Mutations in a minibinder against a PTS IIA subunit

The target is the lactose/cellobiose-specific IIA subunit of a PTS system from Erysipelotrichaceae.

Target sequence: MIIANAGDGKSSCMEALDYAEAGDWEAARQALAVADEAIVKAHEIHTKLLVEEARDPAALPMTMMLIHASNHLTAAEVSREFAERLLKMQVQKNGEEVK

Starting binder sequence: SDEEIRAYYRAYLQFLLGDSANDLNFALAIAGKTGDPRLKELAREARKHYYKMRDALNRGDLAAAARHWKRHAAVMKKWYAVLFRLMQ

Modelled complex:
């Protein structure tokens, strides 16, 4: 399901930031990788549904739900960008204290 | 750099608040139309955490905002599980 996978992606992004705050950079990177996997799954499902609806225009209720699901997928993609940037900023700050 | 990280994190939480508002509006509309008591209960619970997140952000308490976002997100996950069972 697109919405479920997008939601898992958002949650994993927040977990990555929690790990980074705790200084566990490996766990933070692993959580981002989990987020990436969830977003890829959501994207694959979304693409399949768009192709199917283009072939069957009698999908009116699916069209509104698909729009809502697309918003969730976009939000998960934006969340991933925010989390990646924040992690890089925190790693850079910590690296400035090392060596 | 701590100031930059905090500002960026606040921007992220502000984005999540807007995303949560959109999702909550969808959930309240669907719960109202279906009349389903479980959808209504969960949407009201999600709304509670949305407002607590909003209030925390307004006072600059980013940790509280993130905690309430996580609770809001968890409730919405349950809400969608109920919705999809009803659609079967």
């Amino acid at each position: 399901m697109i919405i479920a996978n997008a939601g898992d992606g958002k949650s994993s992004c927040m977990e990555a930031l929690d790990y980074a705050e705790a200084g566990d950079w490996e766990a933070a990177r692993q959580a981002l990788a989990v987020a990436d996997e969830a977003i890829v799954k959501a994207h694959e499902i979304h693409t399949k549904l768009l192709v199917e609806e283009a072939r069957d225009p009698a999908a009116l209720p699916m069209t509104m739900m698909l729009i809502h699901a697309s918003n969730h997928l976009t939000a998960a993609e934006v969340s991933r960008e925010f989390a990646e940037r924040l992690l890089k900023m925190q790693v850079q700050k910590n690296g400035e204290e090392v060596k | 750099s701590d100031e930059e990280i905090r500002a960026y994190y606040r921007a992220y939480l502000q984005f999540l608040l807007g995303d949560s508002a959109n999702d909550l509006n969808f959930a309240l509309a669907i719960a109202g139309k279906t009349g389903d008591p479980r959808l209504k209960e969960l949407a009201r619970e999600a709304r509670k955490h949305y407002y607590k997140m909003r209030d925390a952000l307004n006072r600059g308490d980013l940790a509280a905002a993130a905690r309430h976002w996580k609770r809001h997100a968890a409730v919405m996950k349950k809400w969608y599980a109920v919705l999809f069972r009803l659609m079967q």

All structures here are computed, and every effect comes from comparing predicted interfaces, not from measurement.

1. It seems that S to W at position 1 and Y to M at position 80, when placed in the starting binder, are unfavorable to predicted binding. In the binder's third helix, Y80 lies against target I3 and H68 and hydrogen-bonds to H68 and H72. Methionine, which has no hydroxyl, keeps only I3. At the binder's tip, W1 gains contact with target E21 and Q90, including a hydrogen bond to Q90, but the lost histidine bonds may matter more. The starting binder remains the parent, meaning the best design so far.

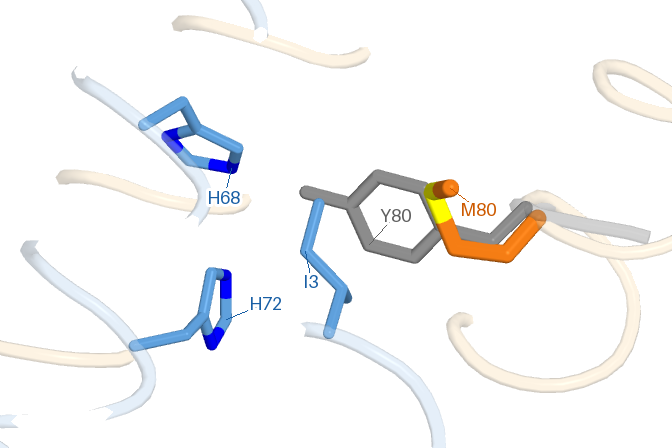
Y to M at position 80 beside target I3, H68 and H72, with the old side chain gray, the new one orange and the target's residues blue. The close-ups each come from a single predicted structure, whose polar contacts are dashed; the description keeps to bonds found in a majority of the models.

2. Y to K at position 12 with F to H at position 15 greatly destabilizes the modelled complex. Both positions lie in the binder's first helix, where Y12 rests against target L17, S79, F82 and L86, and F15 against A75, V78 and F82. The mutant cannot be placed reliably on the target, plausibly because this largely nonpolar surface offers little to charged or polar side chains. The parent stays.

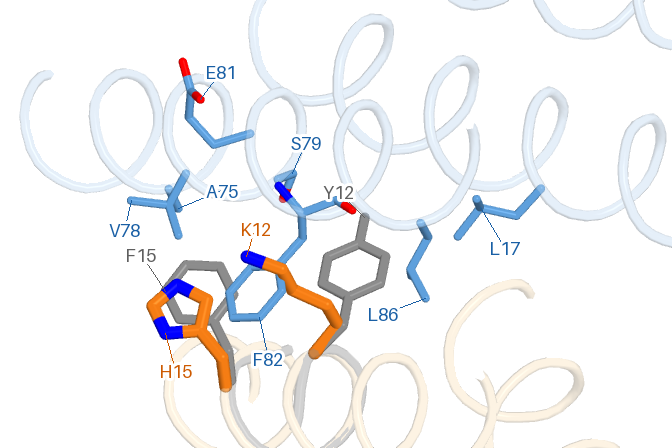
Y to K at position 12 and F to H at position 15, laid onto the parent's pose near target L17, V78, S79, F82 and L86.

3. The F to L substitution at position 15 reduces predicted affinity for the target. Leucine still reaches target V78 but loses A75 and F82. Since the side chain remains hydrophobic, the cost probably lies in giving up the size and flat face of the ring. F15 is retained.

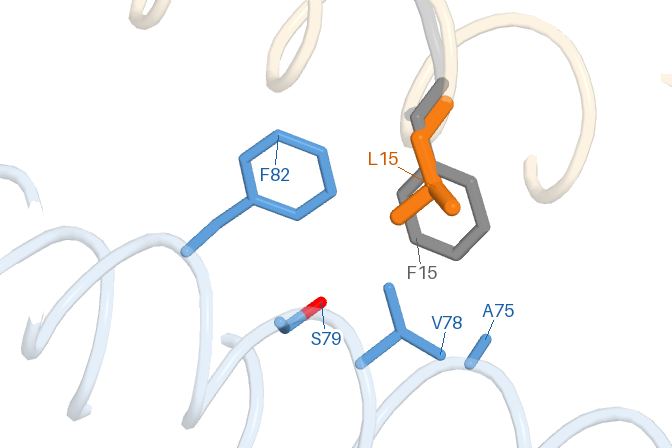
F to L at position 15, with target A75, V78, S79 and F82.

4. With K to P at position 70 and F to V at position 84, the binder is expected to bind less tightly. In the parent's third helix, K70 leans on target M14 and forms a salt bridge with D18, while F84 touches target M1. The mutant's placement is uncertain. Proline removes the charge and tends to disrupt helices, and valine shortens the reach of position 84, so either could be responsible. Neither is kept.

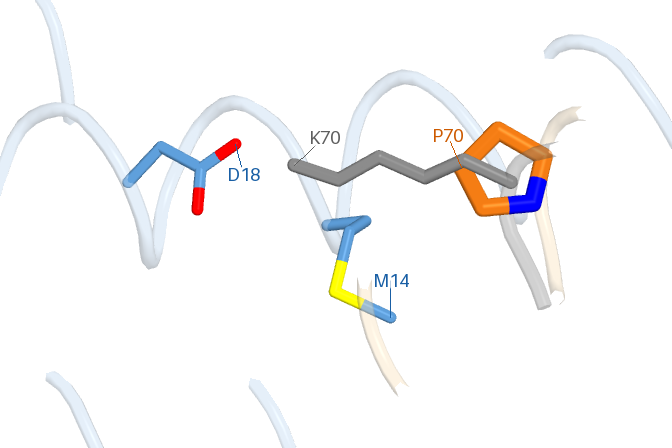
K to P at position 70, with target M14 and D18.

5. Y to R at position 12 and F to I at position 15, placed together in the parent, appear strongly unfavorable to predicted binding. As in mutant 2, no dependable binding arrangement emerges. Isoleucine keeps position 15 nonpolar, but both rings around target F82 are again gone, and a charge at position 12 is a likely liability. The parent is unchanged.

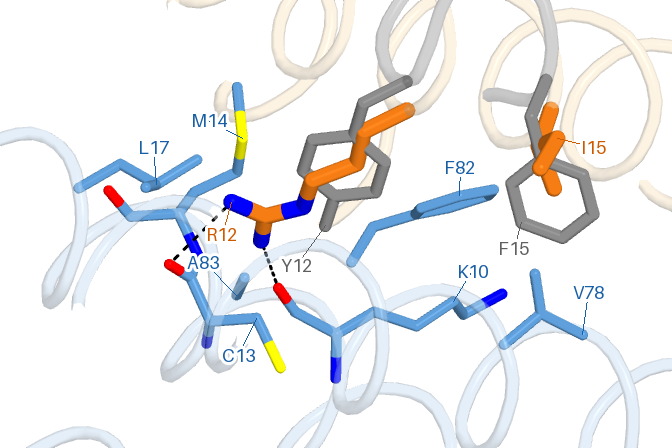
Y to R at position 12 and F to I at position 15, with target M14, L17, V78 and F82.

6. N to D at position 22 with Y to E at position 51 leaves the computed stability of the complex about the same. Binder N22, in the first helix, only grazes target H68 and N71, and D22 has no lasting contact. Position 51, in the second helix, engages the target with neither side chain. The added charges are presumably tolerated because they lie outside the main interface. They are not carried forward.

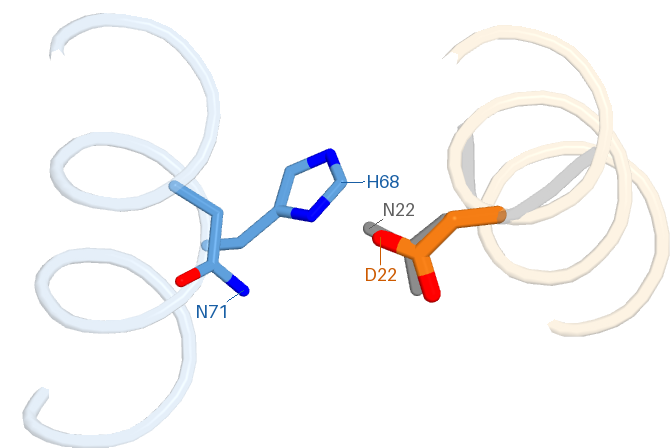
N to D at position 22, with target H68 and N71.

7. The substitutions F to L at position 15 and F to Y at position 26 reduce predicted affinity. Here L15 touches target V78 and F82 but still misses A75. Further along the first helix, Y26 meets target M65 and H68 just as F26 does, and binder D23 adds packing against H68. Because L15 alone is unfavorable in mutant 3, it could account for the decline, and tyrosine evidently does not rescue it. Both are dropped.

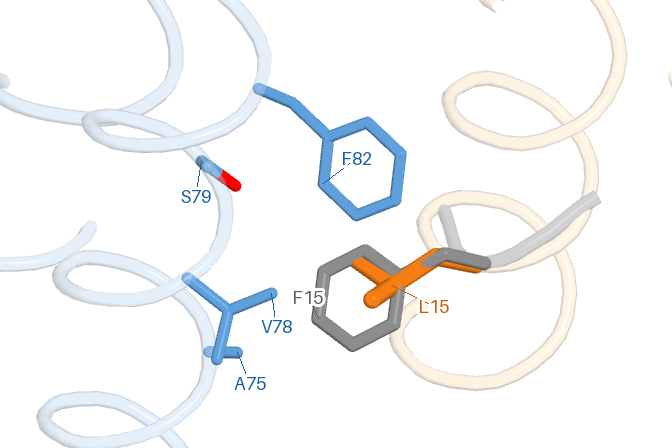
F to L at position 15, shown among target A75, V78, S79 and F82.

8. With E to I at position 4, the binder is expected to bind more tightly. Near the start of the first helix, both side chains merely brush target M89, so the contacts do not explain the gain. A nonpolar neighbor may simply suit methionine better than a carboxylate does. This mutant becomes the parent.

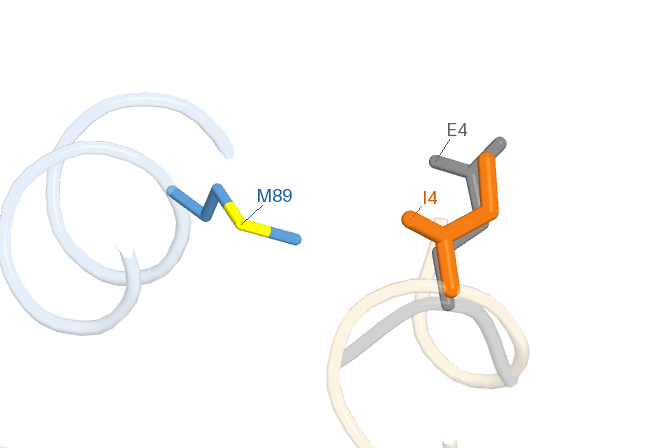
E to I at position 4, with target M89.

9. It seems that Y to Q at position 12 is highly unfavorable to predicted binding. Glutamine hydrogen-bonds to the backbone of target S79 and still touches F82, but it abandons L17 and L86. Other contacts shift too: binder A66 and K70 leave target M14 while binder Y9 reaches it, and binder I5 leaves target K93. This single mutation suggests that a hydrogen bond cannot replace the ring's broad nonpolar contact. Y12 stays.

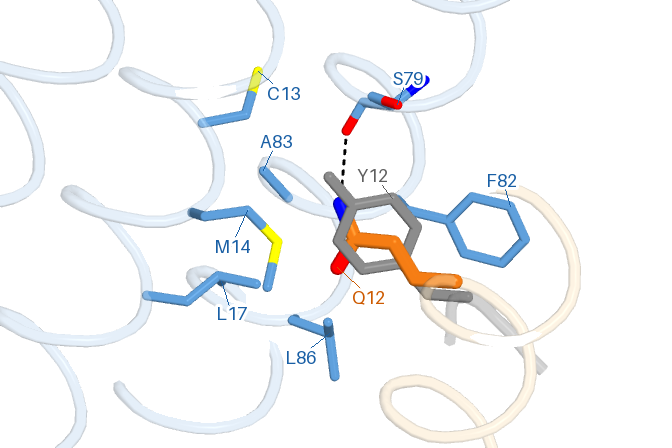
Y to Q at position 12, with target L17, S79, F82 and L86.

10. I to Y at position 5 with Y to L at position 8 stabilizes the modelled complex. Both sit in the first helix. Y5 keeps target M89 and Q90 and exchanges K93 for L86, while L8 keeps target R85 and L86 and exchanges M89 for F82. Binder D2 also loses its packing against target K93. The pair may fit the nonpolar patch around F82 and L86 better, though neither mutation can be credited alone. Both enter the parent.

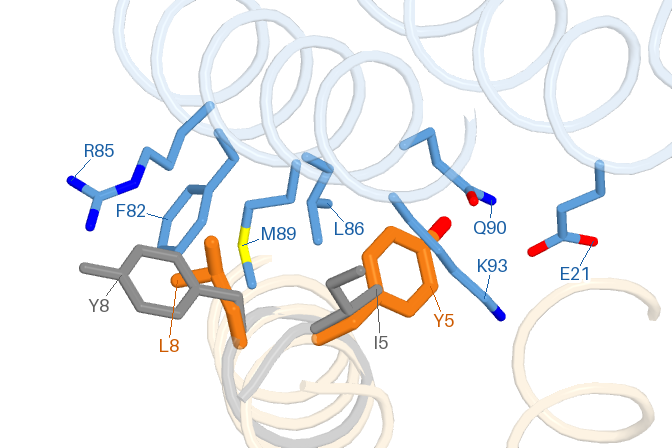
I to Y at position 5 and Y to L at position 8, with target F82, R85, L86, M89, Q90 and K93.

11. The substitutions I to V at position 4 and Y to L at position 12 lower predicted affinity. V4 maintains the contact with target M89 that I4 makes in this parent. L12 holds target S79 and F82 but falls short of L17 and L86. Despite some new contacts nearby, binder F15 loses target F82, and binder A66 and K70 lose M14. Position 12 is the likelier cause, since leucine covers less surface than a ring. The parent stays.

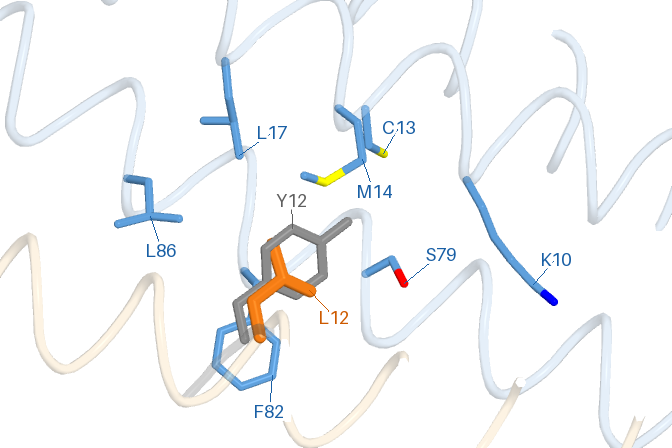
Y to L at position 12, with target L17, S79, F82 and L86.

12. With L to F at position 16, the binder is expected to bind far less tightly. L16, in the first helix, makes only glancing contact with target M14 and S79, yet the mutant has no trustworthy position on the target. The larger, rigid ring may crowd the interface or disturb the binder's own packing. Light contact need not mean spare room, and L16 is retained.

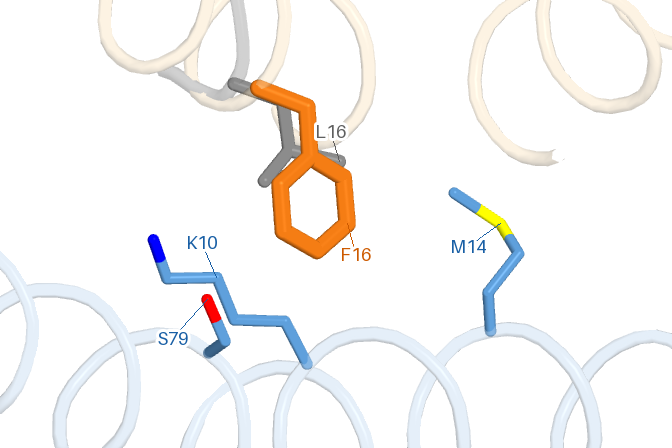
L to F at position 16, with target K10, M14 and S79.

13. Y to F at position 12 and A to L at position 73 together seem inconsequential for predicted binding. F12 preserves the tyrosine's contacts with target L17, S79, F82 and L86 and adds M14. In the third helix, L73 settles against target S11, which alanine scarcely reaches, while binder W69 loses S11 and binder A66 and K70 lose M14. Unless the mutations offset each other, the ring at position 12 matters more than its hydroxyl. Neither is adopted.

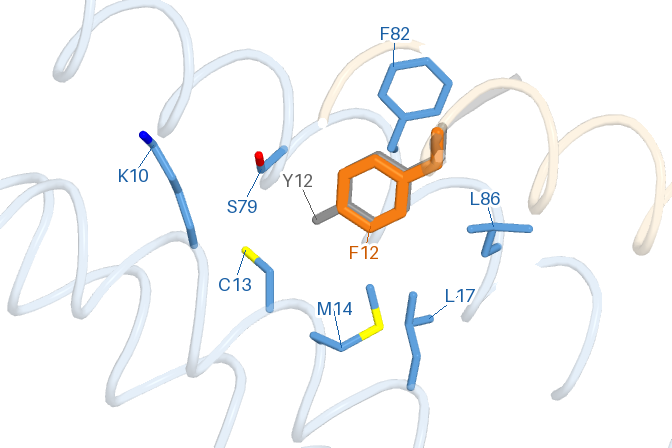
Y to F at position 12, with target M14, L17, S79, F82 and L86.

14. D to N at position 19 with K to D at position 77 destabilizes the predicted complex. In the first helix, the salt bridge from D19 to target K10 gives way to a hydrogen bond from N19. In the third, K77 pairs with target D8, whereas D77 makes no persistent contact and would be repelled by that acid. Binder Y12 also slips off target L86. Lost charge pairing is the probable cause, though the share of each mutation is unknown. Both are discarded.

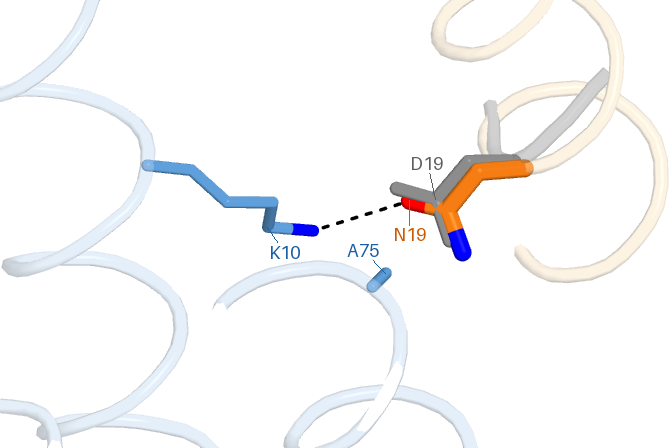
D to N at position 19, with target K10 and A75.

15. The substitutions Y to I at position 5 and I to Q at position 30 enhance predicted affinity. The restored I5 trades target L86 for K93 and keeps M89 and Q90. Binder D2 again lies against target K93, and binder Y12 gains a hydrogen bond to target S79 while losing L86. Position 30 has no stable target contact before or after, so any effect there is presumably indirect, and the gain cannot be assigned to either mutation. This mutant becomes the parent.

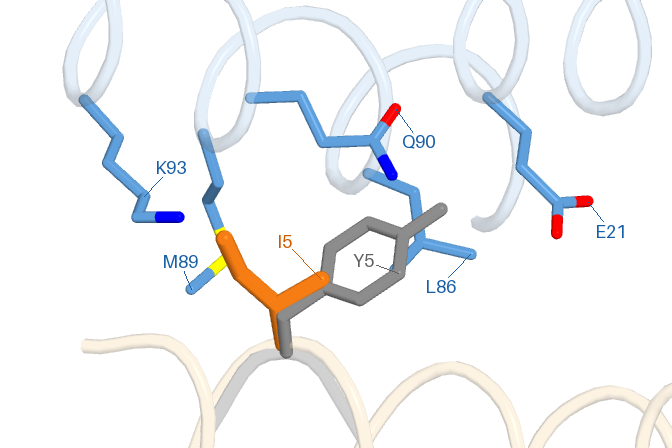
Y to I at position 5, with target L86, M89, Q90 and K93.

16. With Y to I at position 9, the binder is expected to bind less tightly. From the first helix, Y9 spans target L17 and L86, whereas isoleucine touches only L86. The shorter, branched side chain apparently cannot bridge the leucines. Y9 is kept.

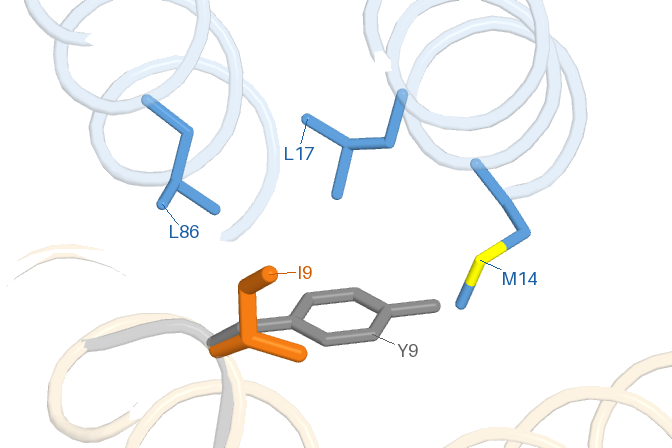
Y to I at position 9, with target M14, L17 and L86.

The best design overall is mutant 15, which has a confidently modelled interface and is predicted to bind far better than the starting binder. It differs from the start by E to I at position 4, Y to L at position 8 and I to Q at position 30.

Final binder sequence: SDEIIRALYRAYLQFLLGDSANDLNFALAQAGKTGDPRLKELAREARKHYYKMRDALNRGDLAAAARHWKRHAAVMKKWYAVLFRLMQ

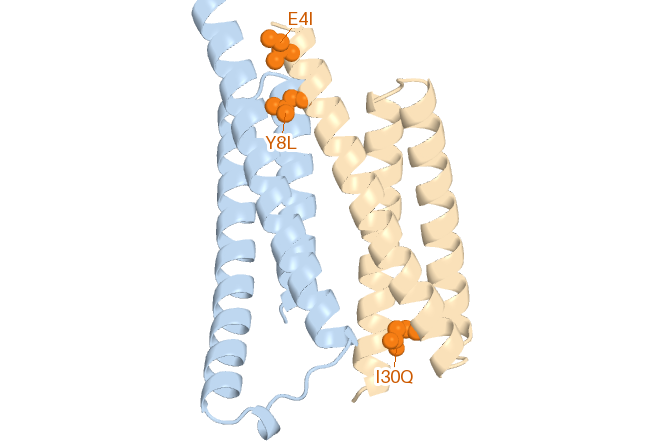
The whole final complex, with the target pale blue, the binder pale orange and the side chains that differ from the start as orange spheres.

Against this target, the predictions favor an aromatic core on the binder's first helix. Position 12 calls for tyrosine, or probably phenylalanine, against target L17, S79 and F82. Position 15 prefers phenylalanine over target A75, V78 and F82, and position 9 prefers a tyrosine that reaches both target L17 and L86. Beside this core, the favored design places aliphatic I4, I5 and L8 along the target helix from F82 to K93, with the clearest evidence for I4.

Around the core, the predictions favor keeping the salt bridges from binder D19, K70 and K77 to target K10, D18 and D8, respectively, and the hydrogen bonds from binder Y80 to target H68 and H72, although each is mutated only alongside another position. Binder D2, D23, A66 and W69 also contact the target but are untested. The changes to avoid are polar, charged or aliphatic replacements for the ring at position 12, smaller side chains at positions 9 and 15, a bulky ring at position 16 and, probably, proline within the third helix.